# Varying a helical minibinder against shikimate kinase

The site on shikimate kinase poses a problem of mixed chemistry. Its helices expose leucines close to acidic side chains and an arginine, so a binder has to cover nonpolar surface while leaving the neighbouring charges with either a partner or access to water.

Target sequence: MHQPKDLLHSNIILVGMMGTGKTTVGTLLADLLQYPLVDIDAVIAESEGMSVQDIFASKGELYFRELESQMLAKVLEQKGQIVSTGGGSVLRDTNCQLMTNKGLVVCLTADIDHIVQRVGGDDNRPLLAGDTYERVSSIMEQRKHAYEFAHVTVDTSLLNPDEVATHVLTRYRVQAF

Starting binder, 72 residues: SAEELIRILEELLEEEEGNDEEALFSVIQKIVRRVSRSISRALLRVLVRYLLEEIDNFEEAIEALKEAIRRQ

Computed backbone of the complex, before any changes:
Amino acid sequence: MHQPKDLLHSNIILVGMMGTGKTTVGTLLADLLQYPLVDIDAVIAESEGMSVQDIFASKGELYFRELESQMLAKVLEQKGQIVSTGGGSVLRDTNCQLMTNKGLVVCLTADIDHIVQRVGGDDNRPLLAGDTYERVSSIMEQRKHAYEFAHVTVDTSLLNPDEVATHVLTRYRVQAF
Amino acid sequence: SAEELIRILEELLEEEEGNDEEALFSVIQKIVRRVSRSISRALLRVLVRYLLEEIDNFEEAIEALKEAIRRQ
């Protein structure tokens, strides 16, 4: 029989579109829990010796999605981690099933204006004329249901990182479901 | 001031039904928006110690929160 607070060493897995604050929140959670932060896209890029963008351009999306699934499975063999995932990692059902079996899945969301501001990529270019907005809007529409498998969803447009972390830690204590 | 924040903490705890971790999380959720980043981080570290059973009862956790506030 497990003690009521025997949540030690399960993973916290961050999902959500780019620009929703996964790195900021993940870094804070890692510091608070003294867990390593593992960014799946960064691990893939290091393993391949090229950026994720270059992998897509030179080898294609299907190749990247296979690497992503393999790396996600490898990383999730361990416990006690904060795992940050790429926004498209949830498009494959086997990835979603693996994540829910291996930790607390937290979806970070934000409204489109916050995402566009954060993903401008170049802080010398605030909101771009419609093109960036339309690209983000299109991705949000395509993925509007993709994150519904998550155990908890937190809207980072409304909360500062400490508030987000508090919500995540609250759910982390009850992960026994 | 530290005294004022401790008084707010005590008031929020009195409003909660129960003396358990659910009450603790609820109070912290209400406070972290209202305080400086350094205070919120100190409170969150106490919450983590309680979650990880390094602090093993509710009353000890409350005293650790008050001490964390005083050290700020």
């Amino acid at each position: 029989m497990h003690q009521p607070k025997d949540l030690l060493h399960s993973n916290i897995i961050l999902v959500g579109m780019m620009g929703t604050g996964k790195t900021t929140v993940g870094t804070l959670l890692a510091d608070l829990l003294q867990y390593p932060l593992v960014d799946i896209d960064a691990v893939i890029a290091e393993s391949e010796g090229m950026s994720v963008q270059d992998i897509f351009a030179s080898k294609g999306e299907l190749y990247f999605r296979e690497l992503e699934s393999q790396m996600l499975a490898k990383v999730l063999e361990q416990k006690g981690q904060i795992v940050s995932t790429g926004g498209g990692s949830v498009l494959r059902d086997t990835n979603c099933q693996l994540m829910t079996n291996k930790g607390l899945v937290v979806c970070l969301t934000a409204d489109i204006d916050h995402i566009v501001q954060r993903v401008g990529g170049d802080d010398n270019r605030p909101l771009l004329a419609g093109d960036t907005y339309e690209r983000v809007s299109s991705i949000m529409e395509q993925r509007k249901h993709a994150y519904e498998f998550a155990h908890v969803t937190v809207d980072t447009s409304l909360l500062n990182p400490d508030e987000v972390a508090t919500h995540v830690l609250t759910r982390y204590r009850v992960q026994a479901f | 001031s530290a005294e004022e924040l401790i008084r707010i903490l005590e008031e929020l705890l009195e409003e909660e039904e129960g003396n358990d971790e659910e009450a603790l999380f609820s109070v912290i959720q209400k406070i972290v928006r209202r305080v400086s980043r350094s205070i919120s981080r100190a409170l969150l570290r106490v919450l983590v110690r309680y979650l990880l059973e390094e602090i093993d009862n509710f009353e000890e956790a409350i005293e650790a929160l008050k001490e964390a506030i005083r050290r700020q």

Every structure and every conclusion about binding here comes from computational prediction, and none from measurement.

In the starting model, the binder's helices 2 and 3 face the target. Binder Phe25, Leu44 and Val48 lie across a stretch formed by target Leu32, Leu33, Thr166, Leu169 and Thr170. Around them, binder Glu21, Arg33, Arg41 and Arg45 form salt bridges with target Arg173, Glu163, Asp162 and Asp31, respectively. Each mutant is made from the best design so far and compared with it.

## I28V

Binder Ile28, in helix 2, only grazes target Thr166. Once I28V is introduced, the predicted interaction strengthens. Val28, a methyl group smaller, has no steady contact with the target, so the contacts do not explain the gain. The replacement is carried forward.

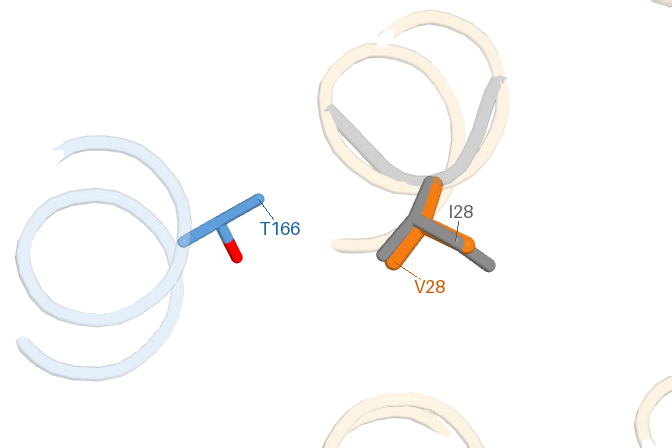
I28V beside target Thr166, with the old side chain in gray, the new one in orange and target residues in blue. These views use one predicted model apiece and draw its polar contacts as dashes; the discussion ignores those that don't recur across predictions.

## R37N and L51H

Both positions lie in helix 3, where binder Arg37 brushes target Asp162 and Leu51 rests against target Tyr172 and Arg173. The bottom line on this pair is poorer predicted binding, and it is dropped.

Asn37 remains marginal to Asp162. His51 keeps both of the leucine's partners, reaches target Leu8 and forms a backbone hydrogen bond with Arg173. A polar ring may suit this spot less than an aliphatic group, but either replacement could be responsible.

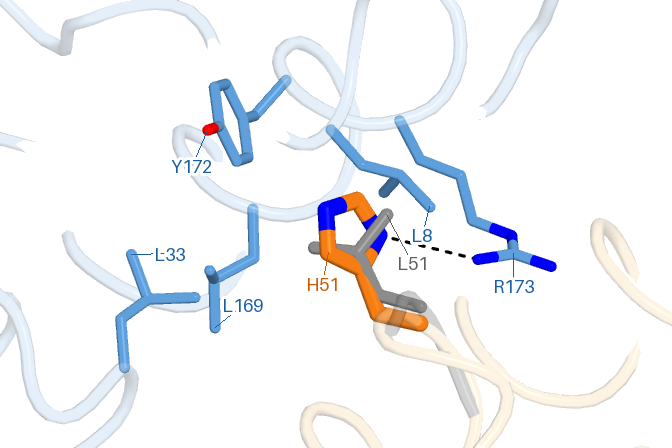
L51H with target Leu8, Leu33, Leu169, Tyr172 and Arg173.

## L44W

Binder Leu44, in helix 3, sits against target Leu32, Asp162 and Thr166. In silico, the L44W mutant's affinity falls far below that of the best design so far. No reliable bound arrangement emerges. The likely reason is that a rigid indole cannot fit the space that leucine fills between the target's helices. Leu44 stays.

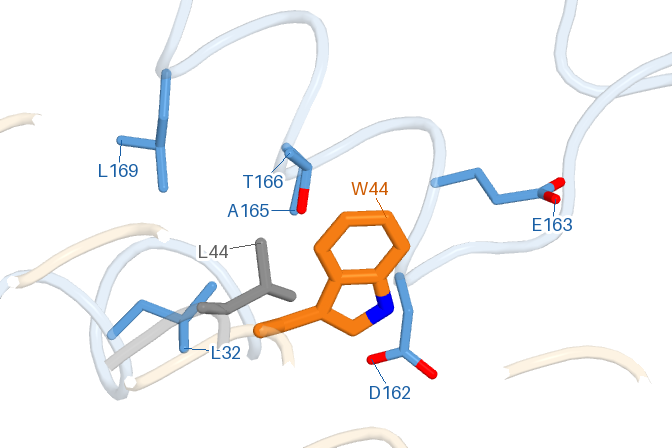
L44W among target Leu32, Asp162, Glu163, Ala165, Thr166 and Leu169.

## Q29A and L51V

Binder Gln29, in helix 2, touches target Thr166 and, in the current model, hydrogen-bonds to target His167. Binder Leu51 lies on Tyr172 and Arg173. With Q29A and L51V introduced, the modelled interaction grows stronger, and both are kept.

Ala29 gives up the hydrogen bond but still meets Thr166. Val51 adds target Leu169 to the leucine's contacts, and binder Leu52 now settles on target Leu33. Smaller side chains may let the helices seat more snugly, though the credit cannot be divided between them.

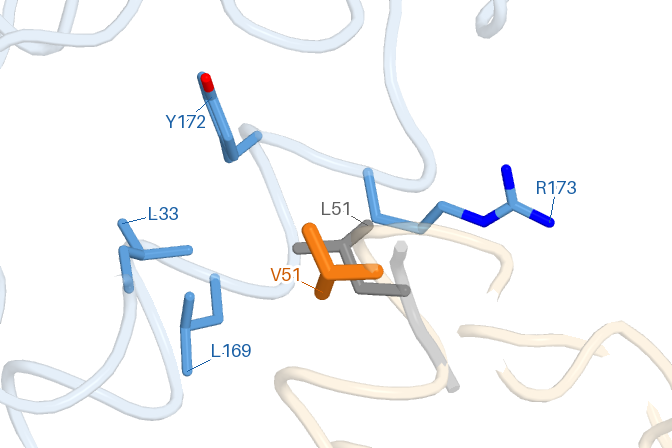
L51V with target Leu33, Leu169, Tyr172 and Arg173.

## V48I

Binder Val48, in helix 3, nestles among target Leu32, Leu33 and Leu169. For V48I, the verdict is poorer predicted binding. Ile48 touches the same leucines, but binder Val51 loses its contact with target Arg173. The extra methyl group probably props the helix away from a surface that valine already fits. Val48 is retained.

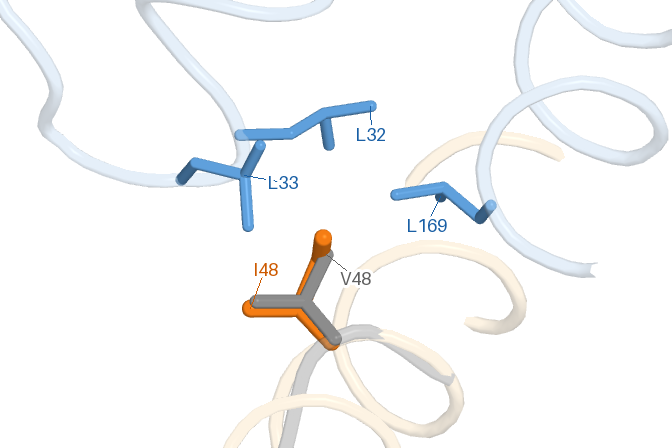
V48I with target Leu32, Leu33 and Leu169.

## V28I and V51E

Binder Val28 is at most in glancing contact with target Thr166, while Val51 covers target Leu169, Tyr172 and Arg173. The mutant's computed affinity declines steeply, and neither replacement is kept.

The restored Ile28 makes no steady contact. Glu51 touches Arg173 and hydrogen-bonds to its backbone, but leaves Leu169 and Tyr172. The contacts of binder Ala29 with Thr166 and Leu52 with Leu33 also go. A carboxylate seems ill suited to this nonpolar patch, although undoing the favorable I28V may contribute.

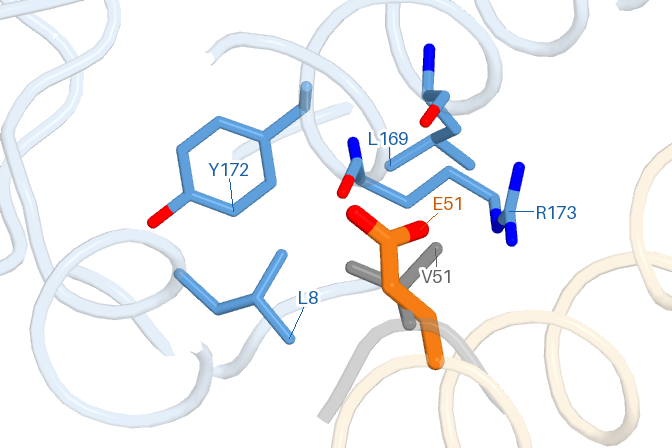
V51E with target Leu8, Leu169, Tyr172 and Arg173.

## E15A

Binder Glu15 lies in helix 1 and has no steady contact with the target. Once E15A is introduced, the predicted interaction weakens sharply, and the complex can no longer be modelled with confidence. Interface contacts offer no explanation. An effect on the binder's own fold or overall charge is possible but speculative. Glu15 stays.

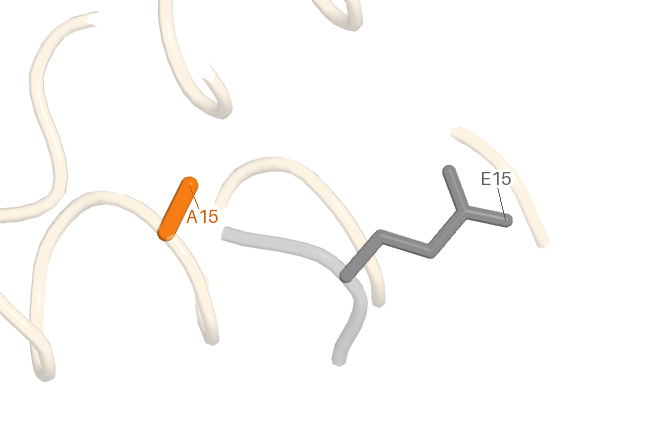
E15A overlaid on the earlier design's pose, with no target residue near enough to draw.

## E21D

Binder Glu21, in helix 2, forms a salt bridge with target Arg173. The upshot of E21D is that predicted binding is essentially unaffected. Asp21 makes the same salt bridge, suggesting that the flexible arginine can reach a carboxylate on either length of side chain. With nothing gained, Glu21 remains.

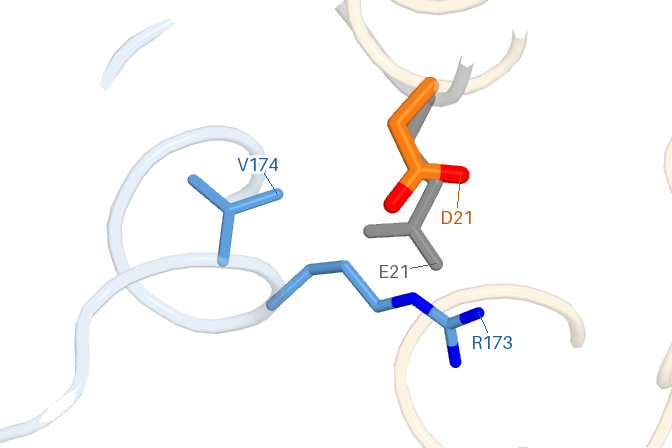
E21D with target Arg173 and Val174.

## L52A

Binder Leu52, in helix 3, leans on target Leu33. In silico, the L52A mutant's affinity is far lower than that of the best design so far. Ala52 no longer reaches Leu33 and only skims target Leu8, while binder Val51 loses Tyr172. The leucine's length appears to anchor this end of the helix, and it is retained.

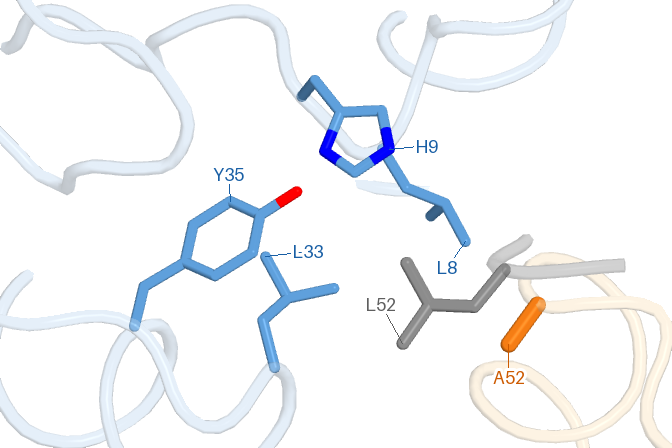
L52A with target Leu8, His9, Leu33 and Tyr35.

## S40A and V51E

Binder Ser40, in helix 3, hydrogen-bonds to target Asp162, and Val51 lies over Leu169, Tyr172 and Arg173. When both replacements are introduced, the modelled interaction weakens greatly, so they are discarded.

Ala40 touches Asp162 but has no hydroxyl to offer it. Glu51 contacts target Leu7 and Arg173, again abandoning Leu169 and Tyr172, and binder Ala29 and Leu52 again lose Thr166 and Leu33. The recurring pattern points toward the glutamate, without clearing S40A.

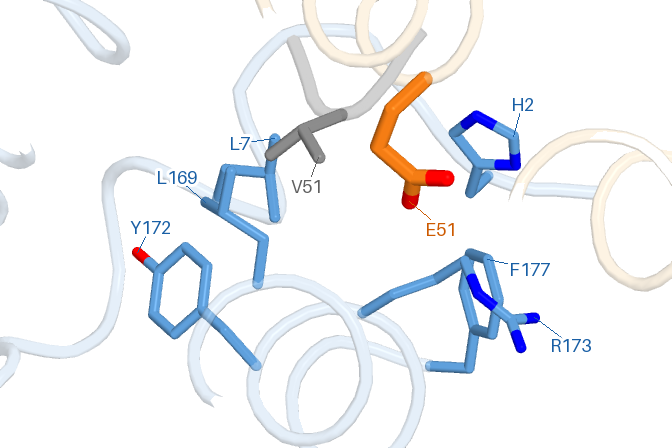
V51E with target His2, Leu7, Leu169, Tyr172, Arg173 and Phe177.

## L47N

Binder Leu47, in helix 3, makes only light contact with target Thr166 and Leu169. The bottom line on L47N is much poorer predicted binding, with no dependable placement on the target. Such light contacts hardly account for so large a loss. Leu47 may support the packing of the binder's own helices, which the polar, weakly helix-forming asparagine would disturb. The leucine stays.

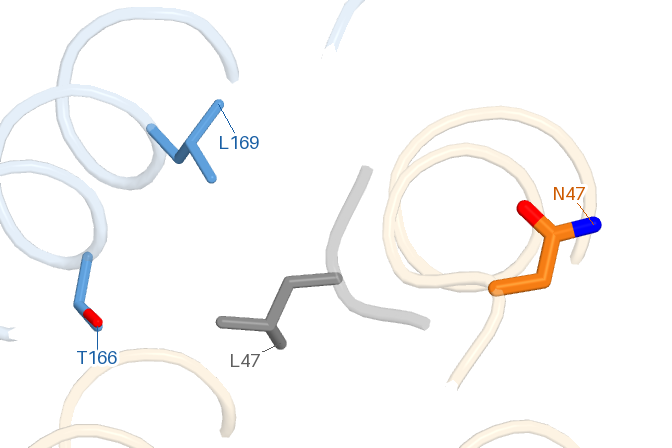
L47N overlaid on the earlier design's pose, near target Thr166 and Leu169.

## R41Q and L52R

Binder Arg41, in helix 3, lies against target Leu28 and Asp162 and forms a salt bridge with the latter. Binder Leu52 rests on target Leu33. Computed affinity declines relative to the best design so far, and the pair is set aside.

Gln41 hydrogen-bonds to Asp162, but the charge pairing and the Leu28 contact are gone. Arg52 still lies on Leu33 and hydrogen-bonds to its backbone, and binder Val51 gains a backbone hydrogen bond with Arg173. These bonds apparently do not repay losing the salt bridge, the leucine, or both.

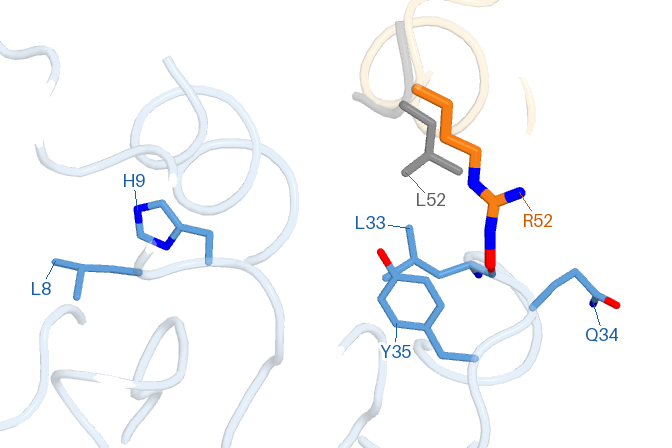
L52R with target Leu8, His9, Leu33, Gln34 and Tyr35.

## S40A and L52R

Here the side chains replaced are binder Ser40, the hydrogen-bond donor to target Asp162, and Leu52, the partner of target Leu33. Once S40A and L52R are introduced, the predicted interaction weakens, and neither is adopted.

Ala40 merely touches Asp162, while Arg52 again contacts Leu33 and bonds to its backbone. Both mutants with Arg52 lose less than L52A does, perhaps because arginine's aliphatic stem partly stands in for leucine. Its own cost is not isolated in either.

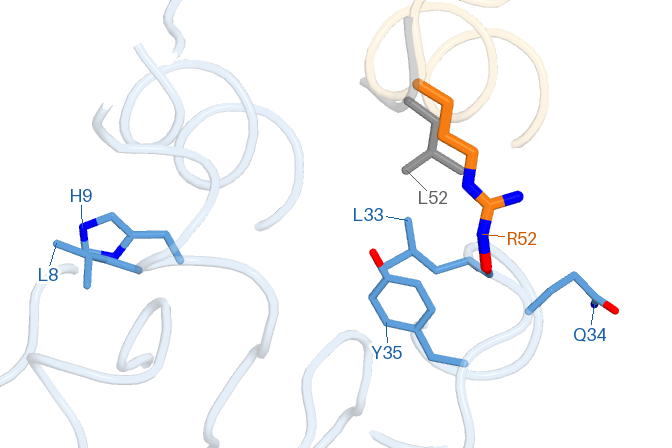
L52R, in the mutant that also carries S40A, with target Leu8, His9, Leu33, Gln34 and Tyr35.

## R33L

Binder Arg33, in helix 2, lies along target Glu163 and forms a salt bridge with it. For R33L, the result is poorer predicted binding. Leu33 of the binder still touches Glu163 but cannot pair with its charge, which probably accounts for the loss. Arg33 is kept.

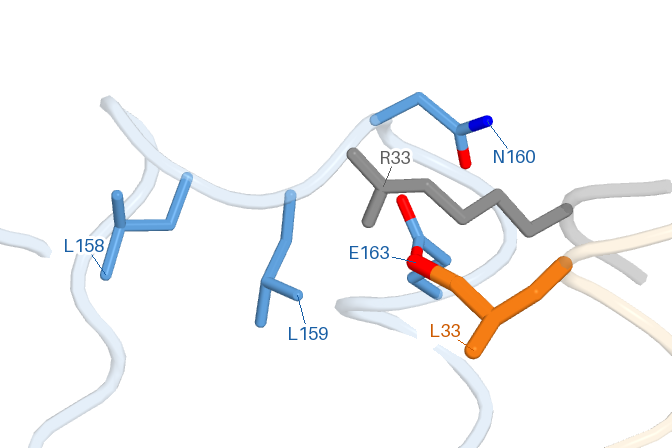
R33L with target Leu158, Leu159, Asn160 and Glu163.

## E53L

Binder Glu53, in the loop after helix 3, touches target Leu8. In silico, the E53L mutant's affinity improves over the best design so far. Leu53 contacts both Leu8 and target Lys5. A nonpolar side chain likely suits the leucine and the lysine's hydrocarbon stem, and it avoids partly burying a carboxylate. The replacement is carried forward.

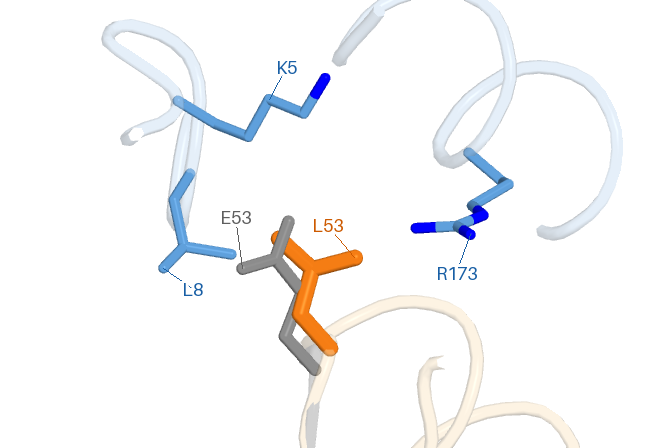
E53L with target Lys5, Leu8 and Arg173.

## L44A and D56N

Binder Leu44 spans target Leu32, Asp162 and Thr166, whereas Asp56, in a loop, has no steady target contact. With both replacements in place, the modelled interaction weakens markedly, and the mutant is dropped.

Ala44 reaches only Leu32, and Asn56 stays clear of the target. Binder Ala29 loses Thr166, Ser40 loses its hydrogen bond to Asp162, and Leu52 loses a contact with target His9. A cavity at position 44 is the likelier cause, though Glu15 shows that residues off the interface can matter.

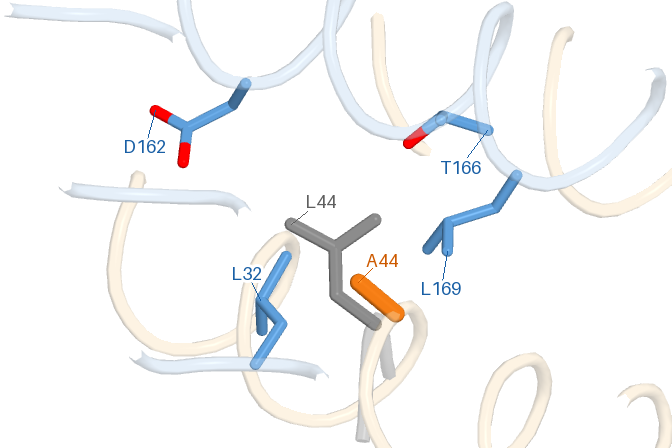
L44A with target Leu32, Asp162, Thr166 and Leu169.

## L47P and L52K

Binder Leu47 brushes target Thr166 and Leu169, and Leu52 sits on target His9 and Leu33. The bottom line on this pair is far poorer predicted binding, so both leucines stay.

Pro47 only grazes Leu169, and binder Val48 loses its contact with that residue. Lys52 touches target Leu8 and Leu33 and hydrogen-bonds to the Leu33 backbone. Proline lacks the amide hydrogen that a helix needs and plausibly distorts helix 3, but the lysine may share the cost.

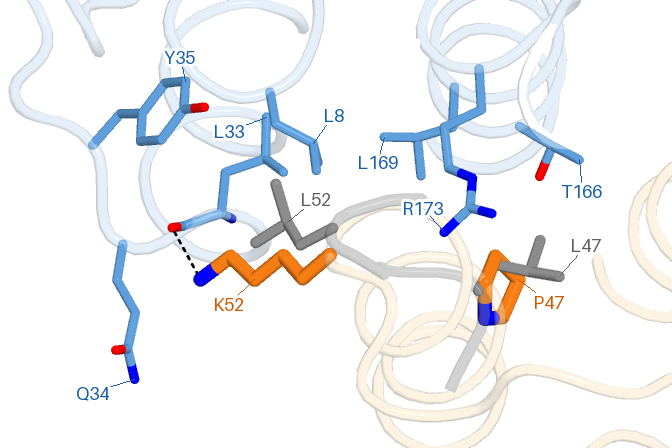
L47P and L52K with target Leu8, Leu33, Gln34, Tyr35, Thr166, Leu169 and Arg173.

## V51E

Binder Val51, in contact with target Leu169, Tyr172 and Arg173, is now replaced by itself. The V51E mutant's computed affinity drops far below that of the best design so far, and valine is retained.

Glu51 keeps only Arg173, hydrogen-bonding to its backbone. Binder Leu52 comes away from His9 and Leu33, and the salt bridge from binder Arg33 to Glu163 breaks. The glutamate alone is thus enough for a large loss. Despite the nearby arginine, this spot seems to need nonpolar cover.

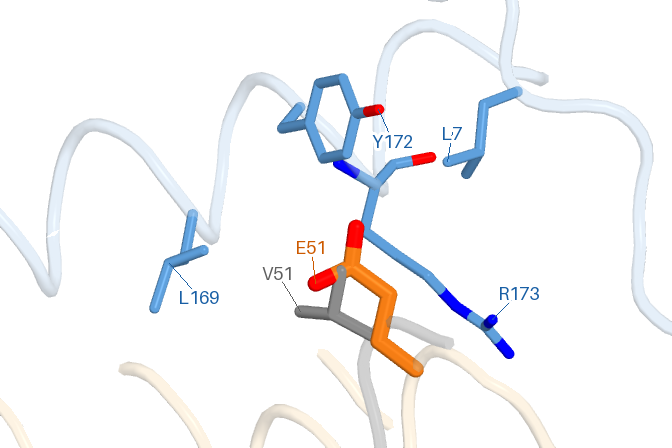
V51E with target Leu7, Leu169, Tyr172 and Arg173.

## What the target asks of a binder

The best design overall carries I28V, Q29A, L51V and E53L. Its interface is modelled with confidence, and its predicted binding is far better than that of the start.

Final sequence: SAEELIRILEELLEEEEGNDEEALFSVVAKIVRRVSRSISRALLRVLVRYVLLEIDNFEEAIEALKEAIRRQ

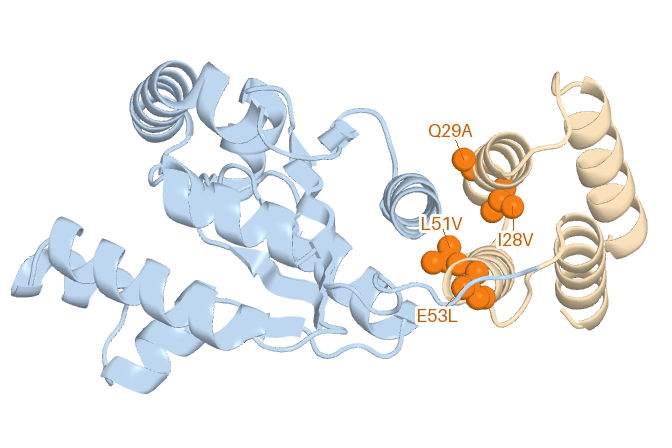
The whole final complex, with the target in pale blue, the binder in pale orange and the side chains that differ from the start as orange spheres.

The predictions favor a closely fitted nonpolar face on the binder's helix 3: Leu44 against target Leu32 and Thr166, Val48 among the target's leucines, Val51 over Leu169 and Tyr172, and Leu52 on Leu33. Leu53 extends this face to target Lys5 and Leu8. On helix 2, valine is preferred to isoleucine at 28, and Ala29 suffices alongside Val51. Binder Phe25 and Val32 also contact the target but are untested.

Around that face, the models favor complementary polar groups: Arg33 for target Glu163, and either acidic residue at 21 for target Arg173. Binder Ser40 and Arg41 at Asp162 are worth keeping, though they are changed only in pairs, and the salt bridge from Arg45 to Asp31 is untested.

The predictions disfavor added bulk at 44 or 48, shortening to alanine at 52 and probably at 44, glutamate at 51, and trading nonpolar cover or salt bridges for new hydrogen bonds. They also argue for leaving binder Glu15 and Leu47 alone, however little those residues touch the target.